Researcher: A tryptophan sits on a helix at this site on the Matrin-type domain-containing protein of Aegilops tauschii subsp. strangulata. The target sequence is: SCQEFKCEICGNHSYWGRRAYERHFKEWRHQHGMRCLGIPNTKNFNEITSIKEATALWERIQAKQGQNKWRPDLEEEYEDKDGNIYNKKTYTDLQRQGLI

The starting binder, an antibody Fv, is: VH: DVQLQESGPSLVKPSQTLSLTCSVTGDSITSNVWSWIRKFPGNRLEYMGYVESPDSTYYNPSLKSRISITRDTSKNQYYLDLNSVTTEDTATYYCANFFLSYWGQGTLVTVSA VL: DIVLTQSPATLSVTPGNSVSLSCRASQSVGLAVHWYQQKSHESPRLLIKYATESVSGIPSRFRGRGRGTRFRLSINSVETEDFGMYFCQQMLQLPLTFGGGTKLEIK

The predicted pose of the binder on its target:
């Protein structure tokens, strides 16, 4: 009788019926999930339940606004066979050059 | 300030039900989502599940249908029931909020014949 | 389930030196990693939330970094009260899961 809506951002939690689904974007589970992704939970993200889609949209918004704060503590880390740590760009460049 | 306190038996026989109570002070039980976590000998932690309301609970699939988490708003308590225990259920049991930012002191439950 | 692998299992350090503890997730968890300290006969104590965020009452020598699948907890100038177990924990997906822990002990 009630249609099931799942939300990946909420940890694949199920919402039963359209009203519950529409409300959940402003409820604690969704706010928590968006925070886990590092994405502000604004109206731009209403009706988005896919982690991939939310992340892609956020990247486009940041690029269009030119507001990329440098946060070295949030960079992805890559490790070579000797235990050296690199950021993505450096690791990829060294890999391309055959140096790791 | 919110405080959590576990209570219940420290010794349970195999095949029986392990029953624990978490008493919550400093906040209403209806204002949060409440978790149970256990720590086995050897420092392995396992998230057991939560209760938000009678119709909103989560149980770790690793516990199958042996687990039940309920609450009593009039006593401001929530409960863990773990059925059909074995010696592998020997652990220190903790109550905590959903975000695991504050924890009870823990209670050791030994399952032994 | 998301598996968190902590390394090393044990880390021996002389007080005053700095250390870095590693946590690797079997799949991306975004920023959804918390770090805990647990001393003997105590409950876990939250040190860092959401990978890098400080927690009120926690000394600033504890710092978190990382995103995605690789996370680190740094302790600058280790003090004697810092010895004990350290766990990472992911908050992205149920069931919530913990790493196996790193024991920080005096060298």
């Amino acid at each position: 009788s009630c249609q099931e809506f799942k939300c990946e951002i909420c940890g694949n939690h199920s919402y039963w019926g359209r009203r519950a689904y529409e409300r959940h974007f402003k409820e604690w589970r969704h706010q928590h999930g968006m925070r886990c992704l590092g994405i502000p939970n604004t109206k731009n993200f209403n009706e988005i339940t896919s982690i991939k889609e939310a992340t892609a949209l956020w990247e486009r918004i940041q690029a269009k606004q030119g507001q990329n704060k440098w946060r070295p503590d949030l960079e992805e880390e890559y490790e070579d066979k000797d235990g050296n740590i690199y950021n993505k760009k450096t690791y990829t460049d060294l890999q391309r050059q055959g140096l790791i | 300030d919110v405080q959590l306190q576990e209570s219940g038996p420290s010794l349970v026989k195999p095949s029986q039900t392990l029953s624990l109570t978490c008493s919550v002070t400093g906040d209403s039980i209806t204002s949060n989502v409440w978790s149970w976590i256990r720590k086995f000998p050897g420092n392995r932690l396992e998230y057991m599940g939560y209760v938000e309301s009678p119709d909103s609970t989560y149980y770790n699939p690793s516990l199958k249908s042996r687990i039940s988490i309920t609450r009593d708003t009039s006593k401001n308590q929530y409960y863990l029931d773990l059925n059909s225990v074995t010696t592998e259920d020997t652990a220190t049991y903790y109550c905590a909020n959903f975000f695991l930012s504050y924890w009870g002191q823990g209670t050791l439950v030994t399952v032994s014949a | 389930d998301i598996v968190l692998t902590q390394s090393p299992a044990t880390l021996s350090v002389t007080p005053g030196n700095s250390v870095s503890l590693s946590c690797r997730a079997s799949q991306s968890v975004g920023l959804a990693v918390h770090w805990y300290q647990q001393k003997s006969h105590e409950s876990p104590r939250l040190l860092i939330k959401y990978a890098t965020e400080s927690v009120s009452g926690i000394p600033s020598r504890f710092r978190g970094r990382g995103r995605g699948t690789r996370f680190r907890l740094s302790i600058n100038s280790v003090e004697t009260e810092d010895f004990g177990m350290y766990f990472c924990q992911q908050m992205l997906q149920l069931p919530l899961t913990f790493g196996g822990g790193t024991k920080l002990e005096i060298k």

Modeller: All the structures and binding effects we discuss are computed predictions, and none is measured. Numbering is sequential along each chain. The heavy chain meets that tryptophan, target Trp28, and its neighbour Arg29. The light chain covers target His32, Arg35 and Cys36, while its framework reaches a largely acidic target stretch from Pro72 to Glu79.

Researcher: The first step changes light-chain valine 29 to threonine and leucine 31 to isoleucine. Should that be considered a downgrade?

Modeller: No, it is predicted to be essentially a lateral move, so the start remains the incumbent. In CDR-L1, position 29 still grazes target Cys36, and position 31 keeps its backbone hydrogen bond there while trading packing on target Leu74 for Gly38. Some contacts with target Trp28 and His32 disappear without evident cost.

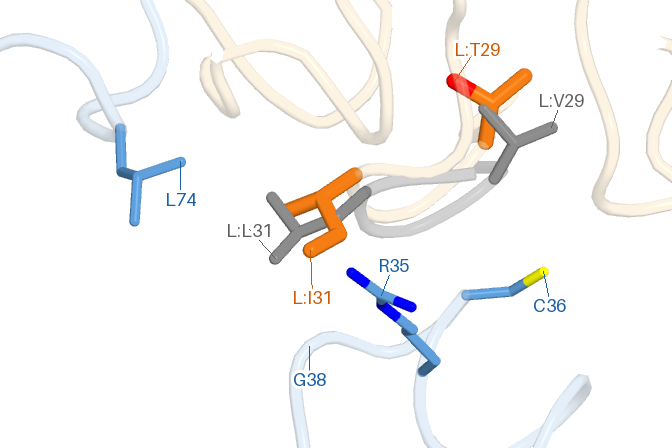
Light-chain valine 29 to threonine and leucine 31 to isoleucine, with old side chains gray, new ones orange, and target Cys36, Gly38 and Leu74 blue. Only one of the repeated predictions is pictured each time, with dashes for its possible hydrogen bonds; the discussion ignores those that don't recur across predictions.

Researcher: With heavy-chain phenylalanine 99 to leucine and light-chain alanine 32 to lysine, does the binder hold on as well as before?

Modeller: No, it is predicted to hold on less well, and both are dropped. Phe99 in CDR-H3 lies against target Trp28 and His32, and Ala32 in CDR-L1 against target Cys36. The variant cannot be placed reliably. A long, charged lysine may not fit where alanine does, but this step cannot separate the replacements.

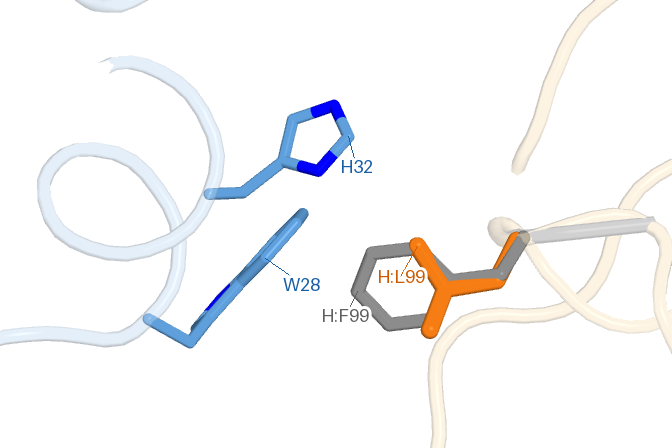
Heavy-chain phenylalanine 99 to leucine, laid onto the earlier pose beside target Trp28 and His32.

Researcher: Does heavy-chain tyrosine 50 to glutamate make the binder stickier?

Modeller: No, less sticky by prediction, so tyrosine stays. This CDR-H2 residue hydrogen-bonds to target Arg29. Glutamate might seem a natural partner for arginine, but no dependable binding arrangement emerges, leaving no new contacts to explain the loss.

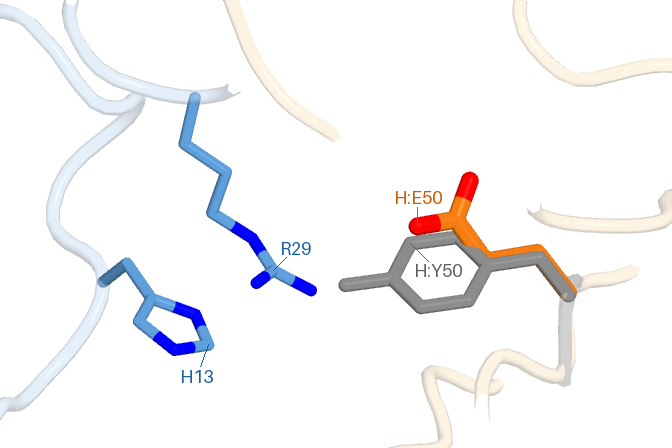
Heavy-chain tyrosine 50 to glutamate, laid onto the earlier pose beside target His13 and Arg29.

Researcher: How would you categorise light-chain glycine 30 to tyrosine?

Modeller: As strongly affinity-enhancing in the prediction, and it becomes the incumbent. Glycine at this CDR-L1 position only brushes target Cys36, whereas tyrosine rests against target Leu37 and Ile51. Covering that hydrophobic patch probably outweighs the lost contact between heavy-chain Phe99 and target Trp28.

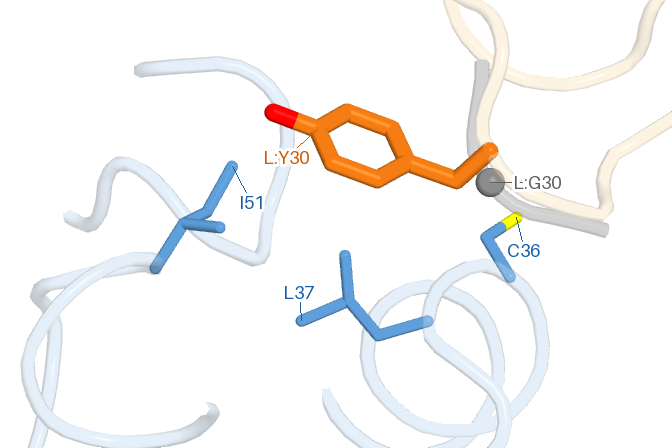
Light-chain glycine 30 to tyrosine, with target Cys36, Leu37 and Ile51.

Researcher: Does changing light-chain tyrosine 50 to histidine give a tighter hold?

Modeller: Seemingly not; the modelled grip loosens greatly, and the incumbent stands. This CDR-L2 tyrosine hydrogen-bonds to target His32 and packs against His32, Arg35 and Cys36. Histidine keeps only the Arg35 contact, and light-chain Leu31 loses target Leu74. The smaller ring apparently cannot span the same surface.

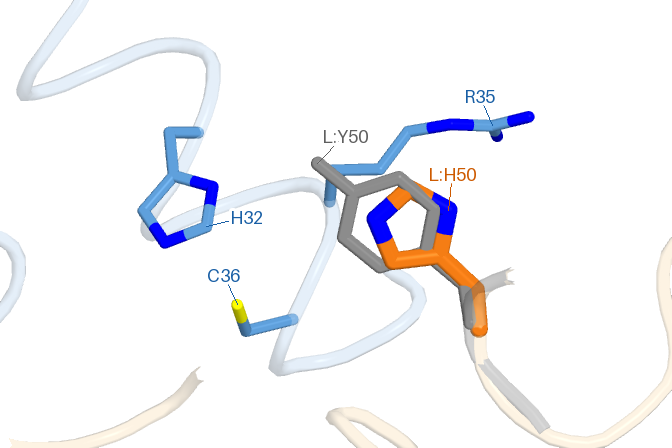
Light-chain tyrosine 50 to histidine, with target His32, Arg35 and Cys36.

Researcher: Would heavy-chain tyrosine 50 to glutamate, together with light-chain tyrosine 30 to tryptophan, make the binder better?

Modeller: Probably not; it looks worse, and neither is kept. Tryptophan retains target Leu37 and Ile51 and adds Thr55. However, glutamate gives up the hydrogen bond to target Arg29, and heavy-chain Glu52 loses its hold on target Trp28. Glutamate is the likelier culprit, since it also hurts alone; tryptophan's own effect is unresolved.

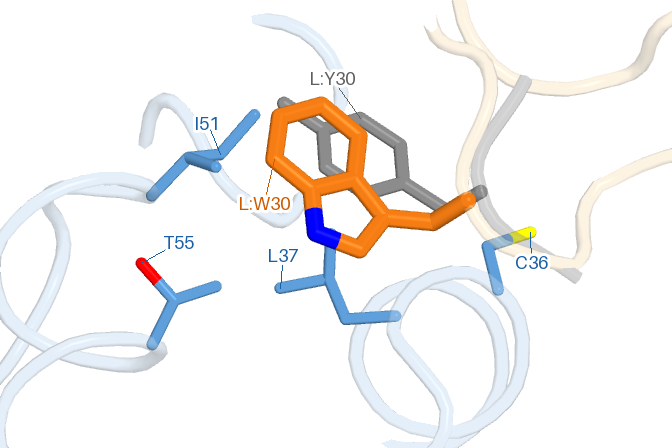
Light-chain tyrosine 30 to tryptophan, with target Leu37, Ile51 and Thr55.

Researcher: Is heavy-chain phenylalanine 99 to leucine, on its own, a downgrade from the incumbent?

Modeller: No, the prediction is about level, and phenylalanine stays. Either side chain packs against target His32, so a ring seems unnecessary here. That points to light-chain Lys32 as the trouble in the earlier pair, although the background design now differs.

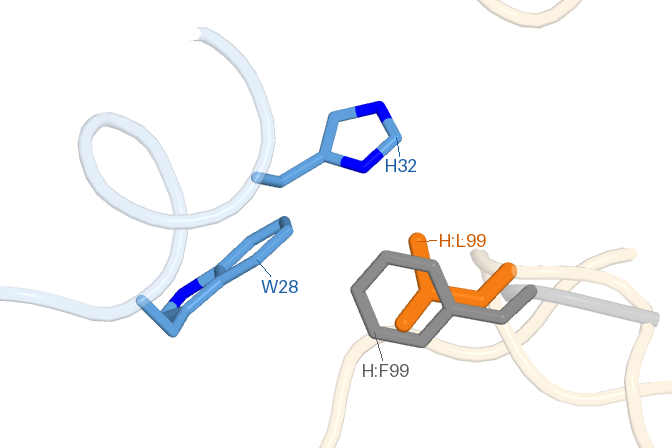
Heavy-chain phenylalanine 99 to leucine, with target Trp28 and His32.

Researcher: After heavy-chain glutamate 52 to tyrosine, does the binder hold the target just as well?

Modeller: No, its computed hold is weaker, so glutamate remains. From CDR-H2, it packs against and hydrogen-bonds to target Trp28 and forms a salt bridge with Arg29. Tyrosine preserves only the packing, and light-chain Tyr50 loses target His32. Extra packing elsewhere apparently cannot make up for these losses.

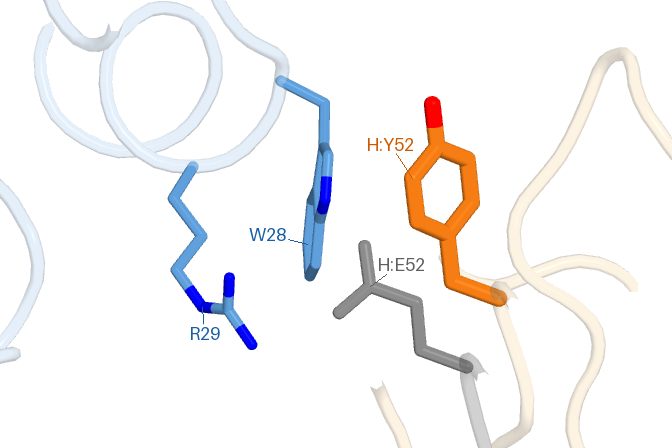
Heavy-chain glutamate 52 to tyrosine, with target Trp28 and Arg29.

Researcher: Do light-chain methionine 91 to leucine and leucine 96 to tyrosine make it stickier?

Modeller: Yes, it is predicted to be stickier, and both CDR-L3 replacements join the incumbent. Leu91 keeps methionine's packing and backbone hydrogen bond to target His32. Position 96, previously without a steady contact, now just reaches that histidine. A snugger fit is possible, but the contacts explain little, and neither replacement earns the credit alone.

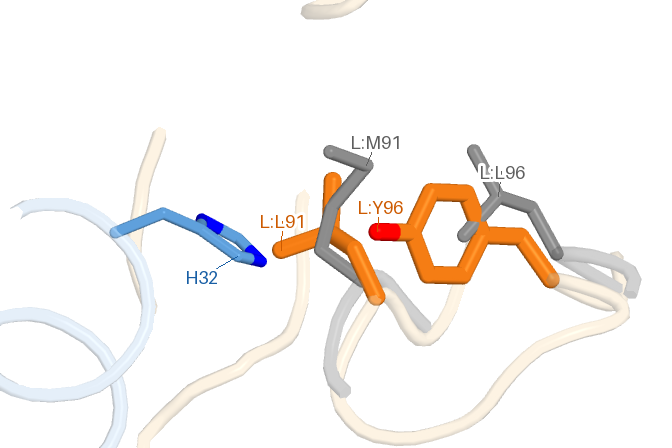
Light-chain methionine 91 to leucine and leucine 96 to tyrosine, with target His32.

Researcher: Categorise light-chain tyrosine 50 to tryptophan combined with threonine 52 to lysine.

Modeller: Sharply affinity-reducing, as modelled, so both are discarded. Tryptophan keeps target Arg35 and Cys36 but loses His32. Nearby in CDR-L2, lysine gives up threonine's packing against target Asp73 and Leu74 and brings positive charge close to target Arg71. Lost contacts and repulsion may both contribute.

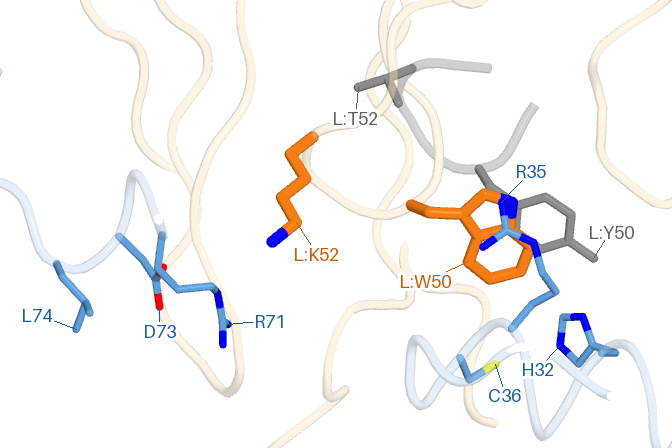
Light-chain tyrosine 50 to tryptophan and threonine 52 to lysine, with target His32, Arg35, Arg71, Asp73 and Leu74.

Researcher: Does light-chain glutamate 53 to glutamine tighten the hold?

Modeller: Seemingly not; the predicted grip stays similar, and the incumbent is unchanged. The neutral amide loses this CDR-L2 residue's salt bridge with target Arg35. That pairing seems to add little, perhaps because water competes for both charges.

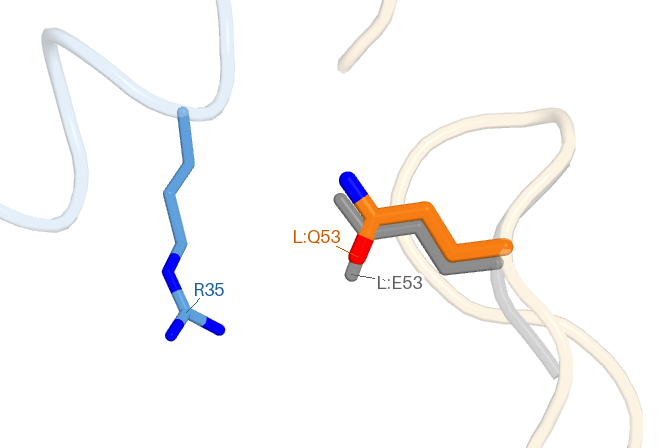
Light-chain glutamate 53 to glutamine, with target Arg35.

Researcher: Would light-chain tyrosine 50 to valine and leucine 91 to asparagine improve the binder?

Modeller: Probably not; it looks far worse, and neither carries forward. Valine reaches only target Arg35, while asparagine merely skims target His32 and Cys36. Both positions lose their packing and hydrogen bonds with His32, and heavy-chain Glu52 and Ser56 lose bonds to target Trp28 and Arg29, respectively. The blame cannot be divided, but every replacement of light-chain Tyr50 so far loses His32 and fares badly.

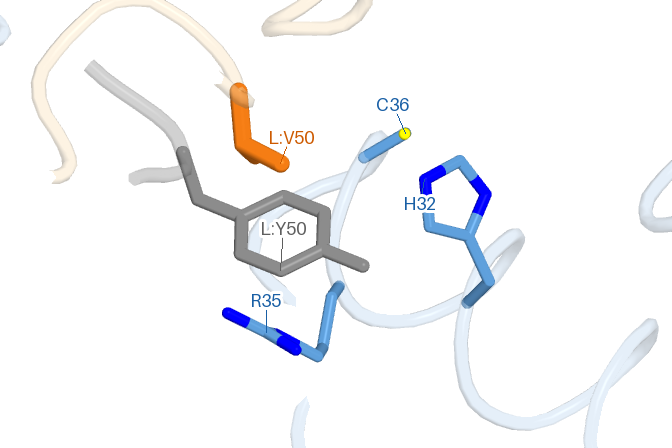
Light-chain tyrosine 50 to valine, with target His32, Arg35 and Cys36.

Researcher: Should heavy-chain phenylalanine 98 to valine count as a downgrade?

Modeller: No, it is a predicted upgrade and the new incumbent. The smaller CDR-H3 side chain still touches target Trp28, and neighbouring heavy-chain Phe99 regains its contact with that ring. Less bulk may let both residues settle around the tryptophan.

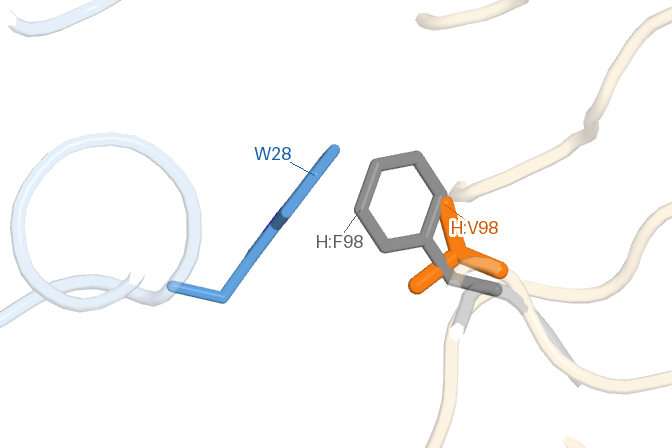
Heavy-chain phenylalanine 98 to valine, with target Trp28.

Researcher: With heavy-chain serine 56 to lysine, does it still hold on as well?

Modeller: Yes, just as well by prediction, though serine is retained. Its hydrogen bond from CDR-H2 to target Arg29 disappears, and lysine finds no lasting partner. The bond seems dispensable, perhaps because heavy-chain Tyr50 and Glu52 still engage that arginine.

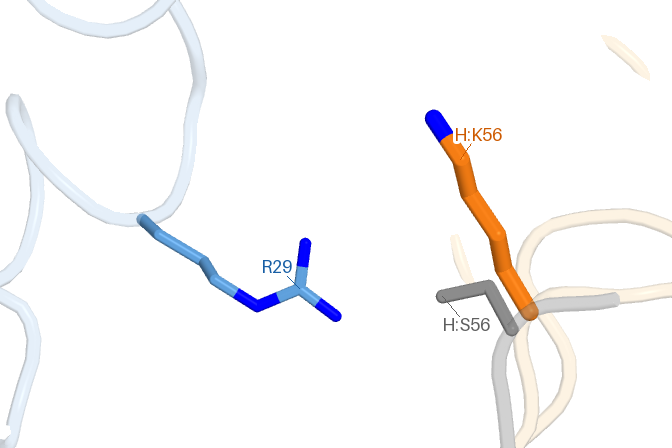
Heavy-chain serine 56 to lysine, with target Arg29.

Researcher: Do light-chain leucine 31 to phenylalanine and lysine 49 to proline make it stickier?

Modeller: No, about equally sticky in the prediction, so neither is adopted. Phenylalanine keeps the backbone bond to target Cys36 and the packing on Leu74, adding Leu37 and Gly38. Proline removes a framework positive charge near target Arg35, while light-chain Thr52 loses target Asp73. These effects may cancel, or each may be small.

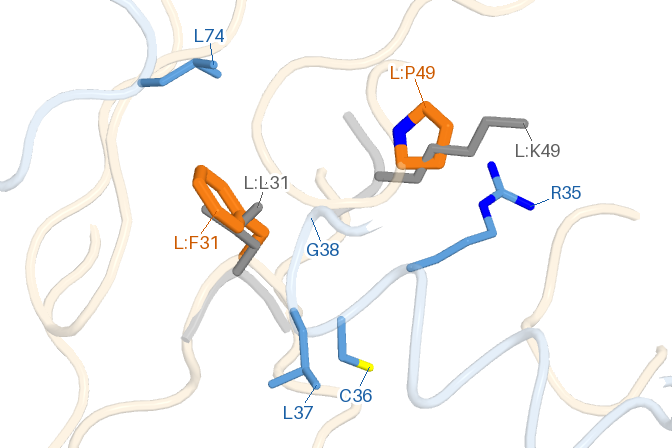
Light-chain leucine 31 to phenylalanine and lysine 49 to proline, with target Arg35, Cys36, Leu37, Gly38 and Leu74.

Researcher: Which design comes out best overall?

Modeller: The one combining light-chain glycine 30 to tyrosine, methionine 91 to leucine and leucine 96 to tyrosine with heavy-chain phenylalanine 98 to valine. It is predicted to be far better than the start, with a confidently modelled interface. Its sequence is: VH: DVQLQESGPSLVKPSQTLSLTCSVTGDSITSNVWSWIRKFPGNRLEYMGYVESPDSTYYNPSLKSRISITRDTSKNQYYLDLNSVTTEDTATYYCANVFLSYWGQGTLVTVSA VL: DIVLTQSPATLSVTPGNSVSLSCRASQSVYLAVHWYQQKSHESPRLLIKYATESVSGIPSRFRGRGRGTRFRLSINSVETEDFGMYFCQQLLQLPYTFGGGTKLEIK

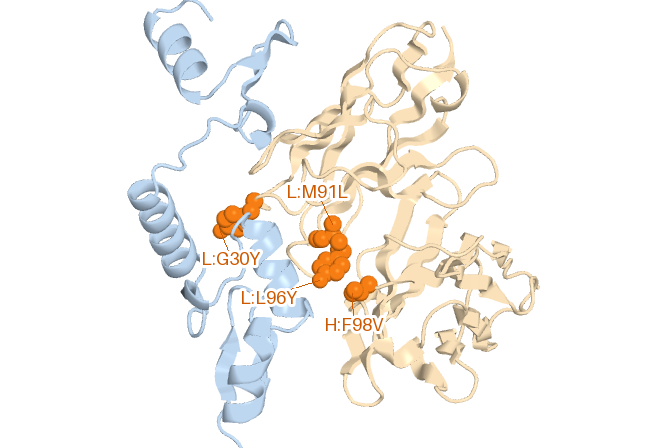
The whole final complex, with the target pale blue, the binder pale orange and side chains that differ from the start as orange spheres.

Researcher: What does this target want from a binder?

Modeller: The predictions favor tyrosine at light-chain position 30, covering target Leu37 and Ile51, and at light-chain position 50, bonding to target His32. Light-chain Leu91 and Tyr96 help as a pair beside that histidine. Around target Trp28 and Arg29, they favor heavy-chain Tyr50, acidic Glu52, compact Val98 and a hydrophobic residue at 99. Light-chain framework arginines meet the target's acidic stretch, though no step tests them.

Light-chain Glu53 and heavy-chain Ser56 appear replaceable, and light-chain position 31 seems to accept several hydrophobic side chains while keeping its backbone bond. The predictions argue against replacing either Tyr50, exchanging heavy-chain Glu52 for tyrosine and, less certainly, putting lysine at light-chain position 32 or 52.